Biochemist: The target is 1,6-anhydro-N-acetylmuramyl-L-alanine amidase AmpD: MQTAPQFQVVDGQLLGARQVASPNFNQRPENTEIQLIVIHNISLPPSQFGGGYIEQFFQNQLDWSAHPYFKTIEGMQVSTHLLILRTGEVLQFVNFKDRAWHAGRSSYLGKIECNDYSIGIELEGSDDQEFEHVQYNVLAQVVATLQKAYPKTSQHLAGHSDIAPNRKTDPGPHFRWDDFRTQLHKQKQ

The starting nanobody, numbered sequentially along its chain, is: DVQLVESGGGSVQAGGSLRLSCAASGKISGGYSVGWFRQAPGKEREGVAAGLRPFDLPYYADSVKGRFTVSLDNAENTVYLQMNSLKPEDTALYYCAAVKTNDDTVVEPSEYDYWGQGTQVTVSS

Backbone model:
Amino acid sequence: MQTAPQFQVVDGQLLGARQVASPNFNQRPENTEIQLIVIHNISLPPSQFGGGYIEQFFQNQLDWSAHPYFKTIEGMQVSTHLLILRTGEVLQFVNFKDRAWHAGRSSYLGKIECNDYSIGIELEGSDDQEFEHVQYNVLAQVVATLQKAYPKTSQHLAGHSDIAPNRKTDPGPHFRWDDFRTQLHKQKQ
Amino acid sequence: DVQLVESGGGSVQAGGSLRLSCAASGKISGGYSVGWFRQAPGKEREGVAAGLRPFDLPYYADSVKGRFTVSLDNAENTVYLQMNSLKPEDTALYYCAAVKTNDDTVVEPSEYDYWGQGTQVTVSS
Repeated sequence: MQTAPQFQVVDGQLLGARQVASPNFNQRPENTEIQLIVIHNISLPPSQFGGGYIEQFFQNQLDWSAHPYFKTIEGMQVSTHLLILRTGEVLQFVNFKDRAWHAGRSSYLGKIECNDYSIGIELEGSDDQEFEHVQYNVLAQVVATLQKAYPKTSQHLAGHSDIAPNRKTDPGPHFRWDDFRTQLHKQKQ
Repeated sequence: DVQLVESGGGSVQAGGSLRLSCAASGKISGGYSVGWFRQAPGKEREGVAAGLRPFDLPYYADSVKGRFTVSLDNAENTVYLQMNSLKPEDTALYYCAAVKTNDDTVVEPSEYDYWGQGTQVTVSS
């Protein structure tokens, strides 16, 4: 007897995630199919976790005076679809049917503007630290769910550094792609 | 609403160094891509070092990689270009430029909105 899945896609929302609406989105081009999942890392302040600042940032609600670094990002309006915290908690900022602002100038297999046709997933993390085991497990569950809902993503996973080489480094050298792919295959069995 | 003023240009012998400064009169915090461009006589303006913004690696033209370094002093609202191992081919009018962007590194001059008046760099052999 199969237990109920922890995550489910309903009308572009991930059931199982906490809904935290961002204003930083627009419409995907007409007739655009979701074809790519992009993995990122983010930490605010850099290399520090757990402060709740990332969700404030994606909502244009970050208190710029809370840390000296935050003045350097003042005025940026960016977002992602999903964020997976160090604890494994998942937040959703943008409906999957909408265009989140996560990739910037990018290309995947010759196709530019990856924001148009991708889902962005941020892992709370940094280039200089290992990710938590629970983040790999939750990421695998989330990605398996997304690939089932959007079958054209099934062979198309990339890091931000893959779609924006020379500009971006995330998810960084400590993201263990092999461990993630092993967990993902287990979810599909 | 951003004004940019370059300084630090001048004449130097090949192998020498110069540091260019770009003072900004408006806020150039995280919503901007900032960079340096140059134009030699009879040539098109080209990106030298660009995309100085949070979360991004800066872009450097192949001809200057390893010799030039771009940096930002947030306290002084000033962008610097450190130019080492200068060559006669680096002779040009150097411009600082900025554009508001949320999620792009910008390297093409045509995409920049705010420009300084330029500072001349002349490298003699």

Structural biologist: All structures and binding effects here are computed predictions, with no experimental test behind them.

Biochemist: What happens when the binder's glycine 30, in CDR1, changes to arginine?

Structural biologist: The variant is predicted to bind far worse. Gly30 makes a backbone-to-backbone hydrogen bond with the target's Thr72. With arginine, the binder cannot be placed reliably, so crowding by the long side chain is only a possible explanation. The starting design remains the parent.

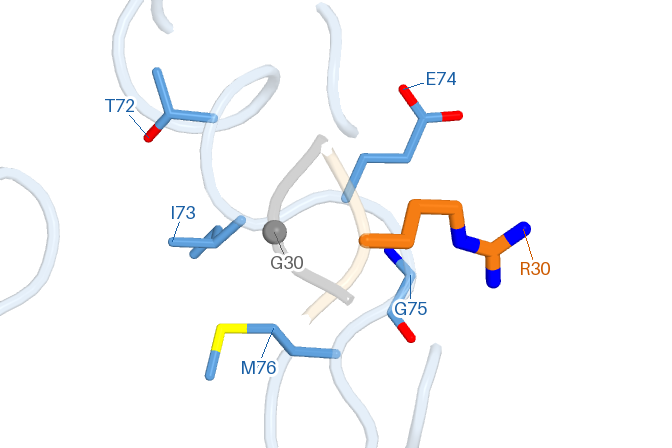
Glycine 30 to arginine, overlaid on the parent's pose near target Thr72 and Glu74, with the old residue gray, the new one orange and the target's residues blue. Here and below, any dashes link polar atoms that lie close in one sampled model; only those that persist from model to model count as bonds in the text.

Biochemist: And aspartate 103 to methionine, in CDR3?

Structural biologist: The modelled interface deteriorates. Aspartate only grazes several target residues, including Val78 and Trp101. Methionine rests against the target's Val78, His102 and Gly104, and its backbone hydrogen-bonds to Arg167. These additions may not make up for losing a negative charge near target arginines, and aspartate stays.

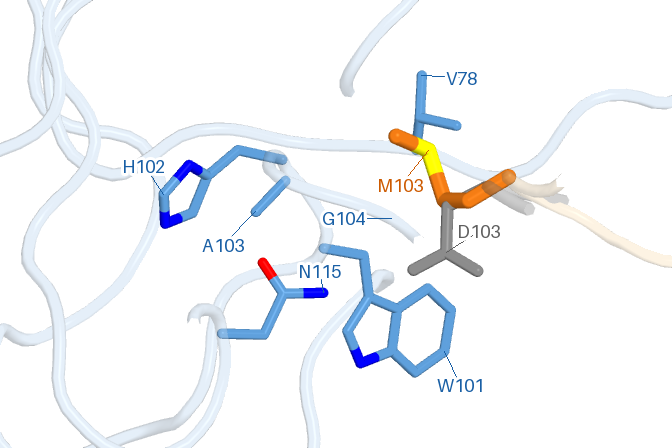
Aspartate 103 to methionine, with target Val78, Trp101, His102 and Gly104.

Biochemist: What about lysine 100 to phenylalanine, in the same loop?

Structural biologist: That is predicted to be helpful, and the variant becomes the parent. Lysine has no consistent contact with the target, and phenylalanine merely brushes its Gly75, so contacts explain little. Removing a positive charge may suit a site with several basic residues.

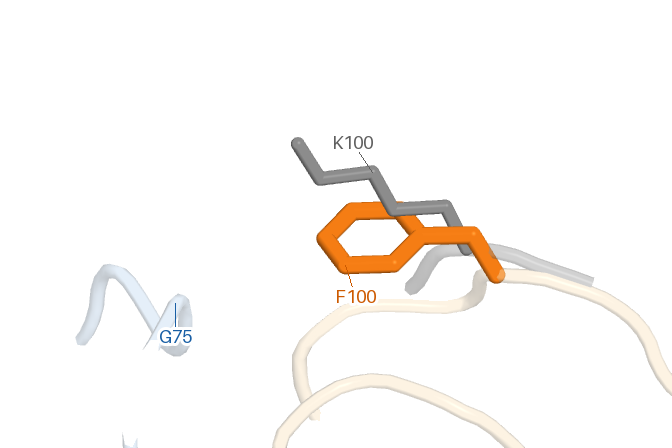
Lysine 100 to phenylalanine, beside target Gly75.

Biochemist: How does aspartate 103 to tyrosine fare on that parent?

Structural biologist: Predicted binding is far worse, so it is dropped. Aspartate's light contacts give way to a ring lying against the target's Met76, Val78 and Gly104. As with methionine, more contact brings no benefit, suggesting that this position prefers a small or acidic side chain.

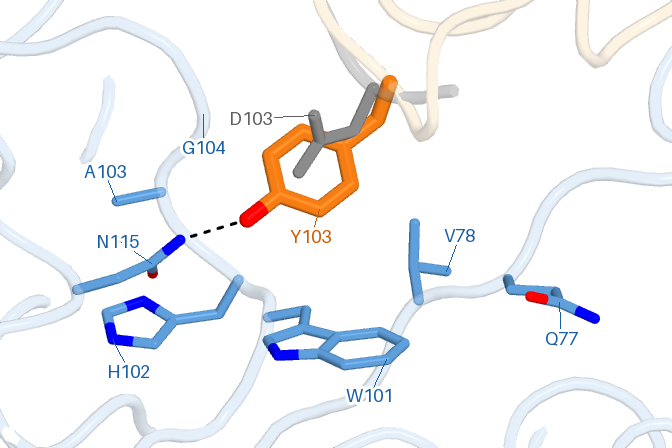
Aspartate 103 to tyrosine, with target Val78, Trp101 and Gly104.

Biochemist: In CDR2, what does proline 54 to asparagine do?

Structural biologist: It is predicted to be very harmful, and proline is retained. Pro54 sits against the target's Thr72, Ile73 and Met76, where a helix runs into a loop. The variant has no dependable placement. Proline plausibly supplies both a nonpolar surface and a backbone constraint that asparagine lacks.

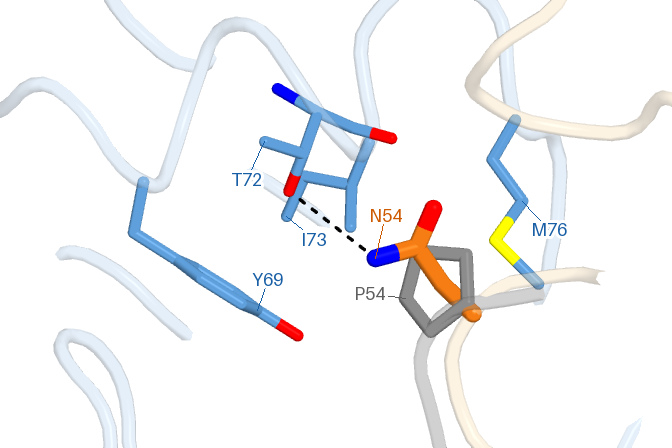
Proline 54 to asparagine, with target Tyr69, Thr72, Ile73 and Met76.

Biochemist: And next door, arginine 53 to asparagine?

Structural biologist: The modelled interface improves, making this the new parent. Either residue only skims the target's Met76, and the differences appear elsewhere. The binder's Pro54 trades target Met76 for Tyr69, its Asp103 settles against target Val78, and its Asp104 gains a salt bridge to target Arg167. A shorter, neutral side chain may let the loops seat differently.

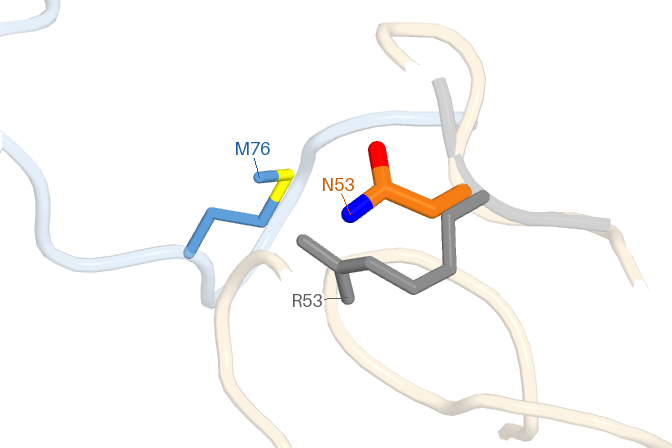
Arginine 53 to asparagine, beside target Met76.

Biochemist: What comes of threonine 105 to glycine, in the binder's CDR3?

Structural biologist: This variant is predicted to bind worse and is set aside. Threonine makes only slight contact with target Arg167. Glycine gains a backbone hydrogen bond to target Arg105, but the binder's Asp104 loses its salt bridge to Arg167. Added loop flexibility could be the cost.

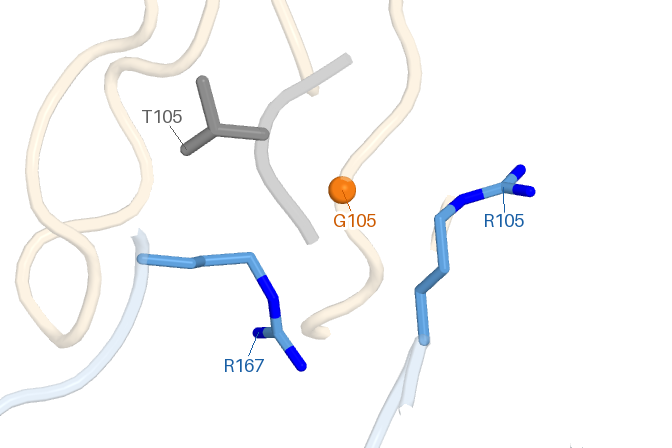
Threonine 105 to glycine, with target Arg105 and Arg167.

Biochemist: The next round changes leucine 57 to glutamate, in CDR2. What follows?

Structural biologist: The modelled interface deteriorates, so leucine stays. Both residues lie against the target's Arg167 and Thr169 and share a backbone hydrogen bond with Arg167, so the contacts don't explain the difference. Partly burying a carboxylate without forming a salt bridge may be unfavorable.

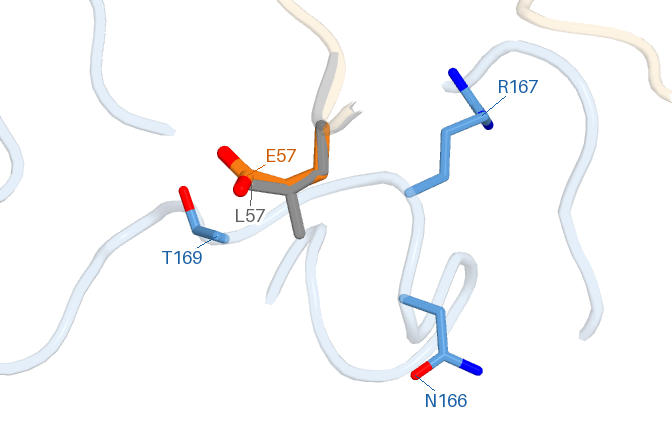
Leucine 57 to glutamate, with target Asn166, Arg167 and Thr169.

Biochemist: How about glycine 30 to isoleucine?

Structural biologist: It is predicted to bind far worse than the parent. Isoleucine leans on the target's Glu74, but the backbone hydrogen bond to Thr72 disappears. A branched side chain may prevent the close approach or backbone shape that glycine allows, and glycine is kept.

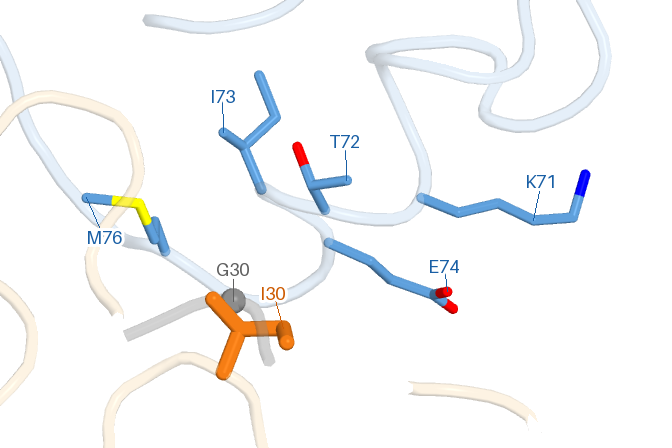
Glycine 30 to isoleucine, with target Thr72, Ile73 and Glu74.

Biochemist: And its CDR1 neighbor, glycine 31 to serine?

Structural biologist: That is predicted to be harmless, with no clear gain, so the parent is unchanged. Glycine grazes the target's Met76, and serine adds faint contacts with Glu74 and Gly75. The binder's Ser29 also gains a hydrogen bond to the backbone of target Glu74, without evident net benefit.

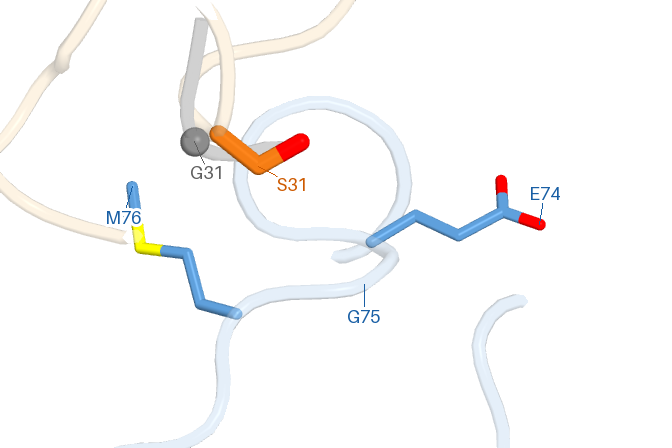
Glycine 31 to serine, with target Glu74, Gly75 and Met76.

Biochemist: What is the effect of phenylalanine 100 to arginine?

Structural biologist: Predicted binding is worse, and phenylalanine remains. Both scarcely reach target Gly75, but with arginine the binder's Asn102 no longer nestles against target Gln77. Lysine and arginine both trail phenylalanine, which fits either a penalty for positive charge or a ring that helps support CDR3.

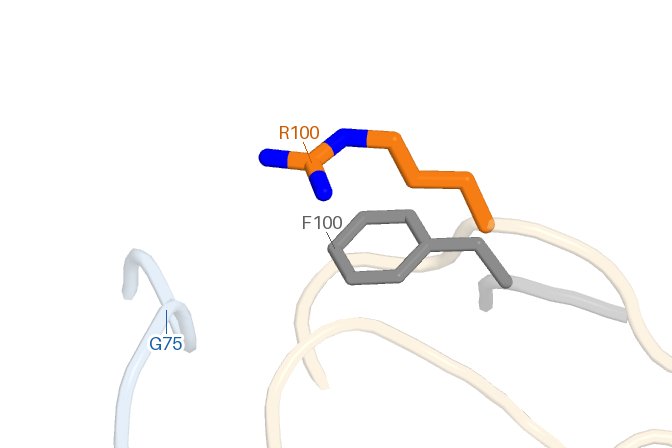
Phenylalanine 100 to arginine, beside target Gly75.

Biochemist: What about phenylalanine 55 to leucine, in CDR2?

Structural biologist: The substitution is predicted to be harmful and is not kept. Phenylalanine covers a hydrophobic patch formed by the target's Phe57, Ile73 and Met76. Leucine preserves the backbone hydrogen bond to target Lys168 but reaches only Met76 in that patch. Spanning it seems to take the larger ring.

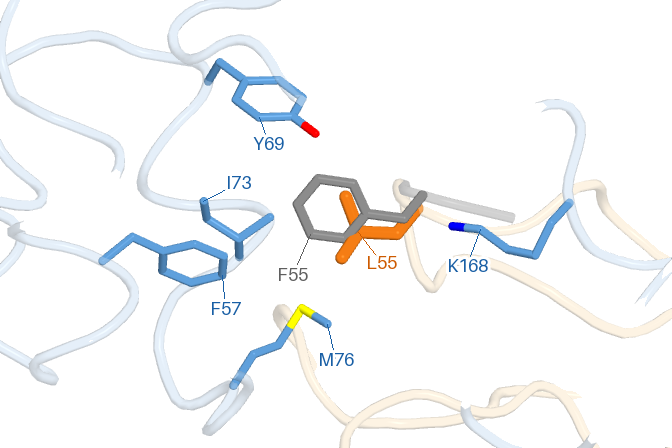
Phenylalanine 55 to leucine, with target Phe57, Ile73, Met76 and Lys168.

Biochemist: How does proline 54 to serine turn out?

Structural biologist: The modelled interface deteriorates sharply, so proline stays. In this parent it fits against the target's Tyr69, Thr72 and Ile73. Serine keeps Tyr69 and hydrogen-bonds to Thr72, but loses the snug fit against Thr72 and Ile73. As with asparagine, a polar group appears a poor replacement for the rigid, nonpolar ring.

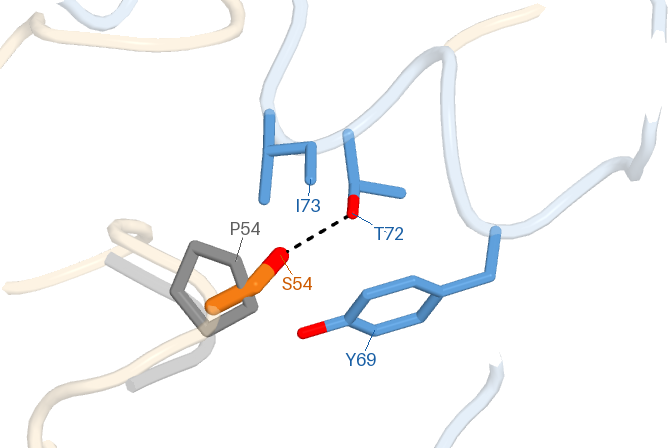
Proline 54 to serine, with target Tyr69, Thr72 and Ile73.

Biochemist: And leucine 57 to phenylalanine?

Structural biologist: That variant is predicted to bind far worse and is discarded. Leucine rests on the target's Arg167 and Thr169, whereas the variant's placement is too uncertain to assign contacts. Taken with glutamate, this suggests a preference for a moderately sized aliphatic side chain.

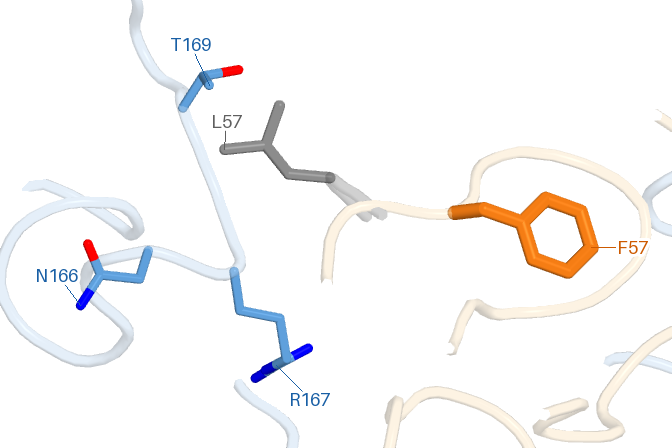
Leucine 57 to phenylalanine, overlaid on the parent's pose near target Asn166, Arg167 and Thr169.

Biochemist: What does glycine 31 to alanine give?

Structural biologist: It is predicted to be very harmful, and glycine stays. Alanine still skims target Met76, but the binder's Gly30 loses its hydrogen bond to target Thr72. The binder's Asn102 gains contact with target Trp101 while losing both its hydrogen bond and its close fit to Gln77. Since the larger serine is tolerated, bulk alone cannot explain this rearrangement.

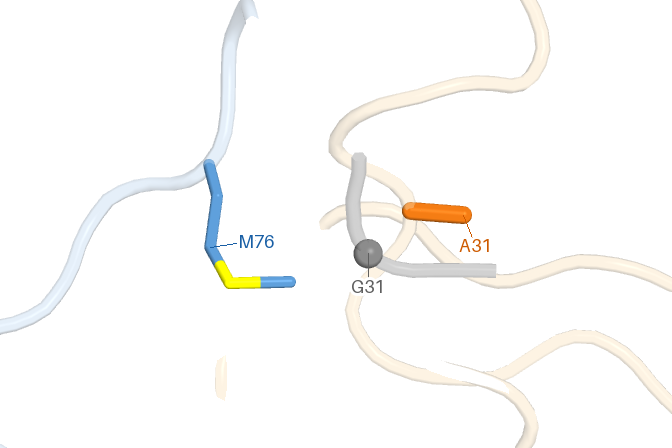
Glycine 31 to alanine, beside target Met76.

Biochemist: What happens with aspartate 56 to threonine, in CDR2?

Structural biologist: The modelled interface deteriorates, leaving the parent in place. Aspartate forms salt bridges with the target's Arg167 and Lys168. Neutral threonine still touches Arg167 but loses both bridges, a likely cause. Meanwhile, the binder's Asp104 gains a salt bridge to target Arg105, but loses its hydrogen bond to that residue's backbone and its contact with target Gly104.

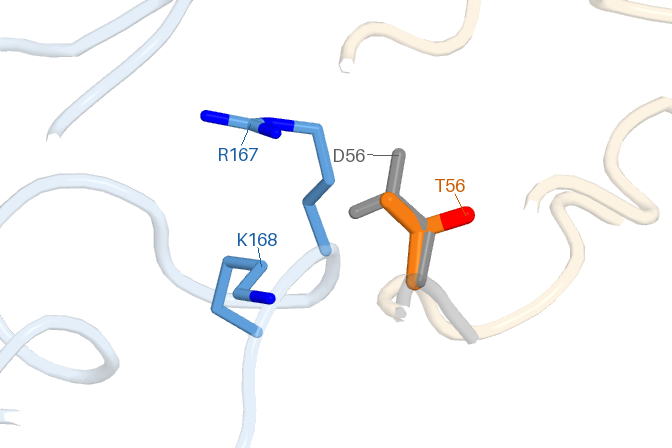
Aspartate 56 to threonine, with target Arg167 and Lys168.

Biochemist: And glycine 30 to phenylalanine?

Structural biologist: Binding is predicted to be far worse, so glycine is kept. The backbone hydrogen bond to target Thr72 is lost, and the ring hardly meets Glu74. The binder's Asp104 also loses contact with target Gly104. Charged, branched and aromatic replacements all fare badly, pointing to limited room or a backbone shape that favors glycine.

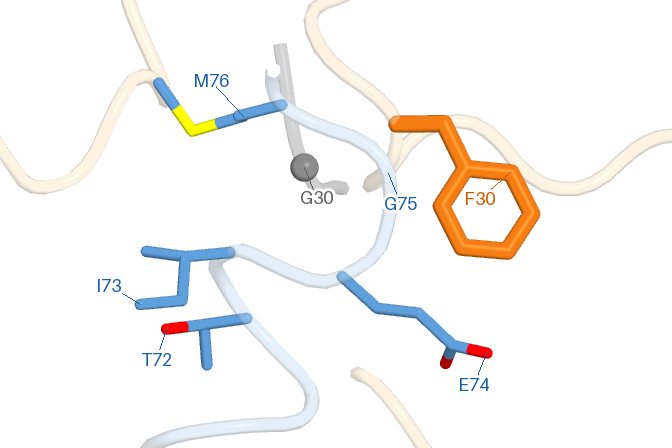
Glycine 30 to phenylalanine, with target Thr72, Ile73 and Glu74.

Biochemist: What about aspartate 104 to serine, in CDR3?

Structural biologist: The modelled interface improves, and serine is carried forward. It keeps aspartate's contact with target Arg105 and the hydrogen bond to that backbone, and lies against Arg167 in place of the salt bridge. Contact with target Gly104 goes, as does that between the binder's Asp103 and target Val78. The contacts don't readily explain the gain, though a small hydroxyl may be easier to bury than a carboxylate.

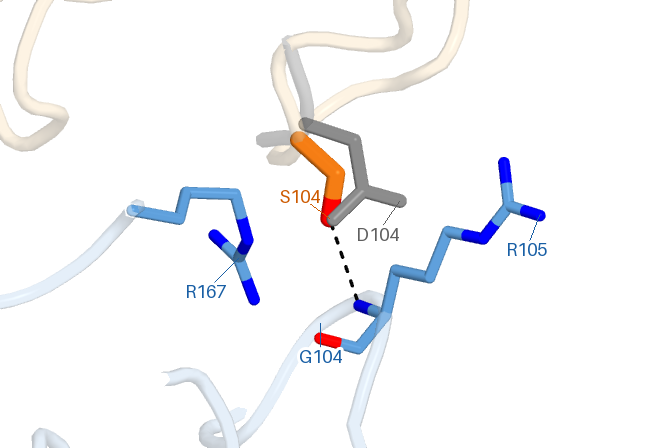
Aspartate 104 to serine, with target Gly104, Arg105 and Arg167.

Biochemist: Which design comes out best overall?

Structural biologist: The one combining arginine 53 to asparagine, lysine 100 to phenylalanine and aspartate 104 to serine. It is predicted to bind far better than the start, with a confidently modelled interface. Its sequence is: DVQLVESGGGSVQAGGSLRLSCAASGKISGGYSVGWFRQAPGKEREGVAAGLNPFDLPYYADSVKGRFTVSLDNAENTVYLQMNSLKPEDTALYYCAAVFTNDSTVVEPSEYDYWGQGTQVTVSS

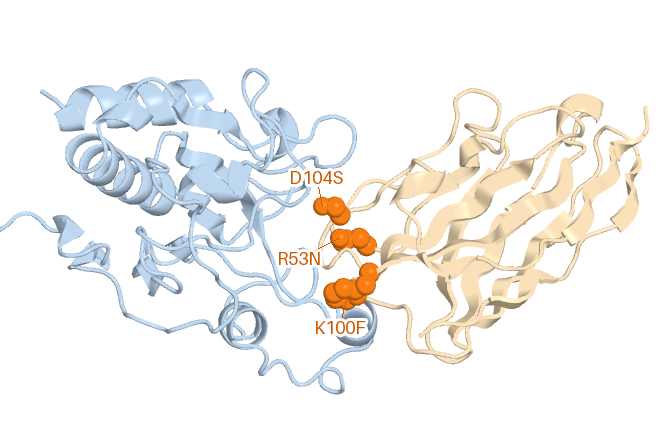
The final complex, with the target pale blue, the binder pale orange and the substituted side chains of Asn53, Phe100 and Ser104 as orange spheres.

Biochemist: So what does this target want from a binder?

Structural biologist: The predictions favor a CDR2 that pairs nonpolar shape with negative charge: rigid Pro54 against the target's helix, aromatic Phe55 across its hydrophobic patch, acidic Asp56 at its Arg167 and Lys168, and aliphatic Leu57 along its Arg167 and Thr169. In CDR1, they favor Gly30 for the backbone bond to target Thr72.

In CDR3, the polar Asn102 and small Ser104 hydrogen-bond to the target's backbone at Gln77 and Arg105. Salt bridges join the binder's Lys27 and Glu111 to target Glu74 and Arg105, respectively, though no round tests them. At the margins, neutral Asn53 and Phe100 are preferred over the basic residues tried.

The predictions disfavor bulk at binder positions 30 and 103, alanine at 31, polar replacements for Pro54, leucine at 55, losing the charge at 56, glutamate or phenylalanine at 57, and glycine at 105, even where such a substitution adds a new contact.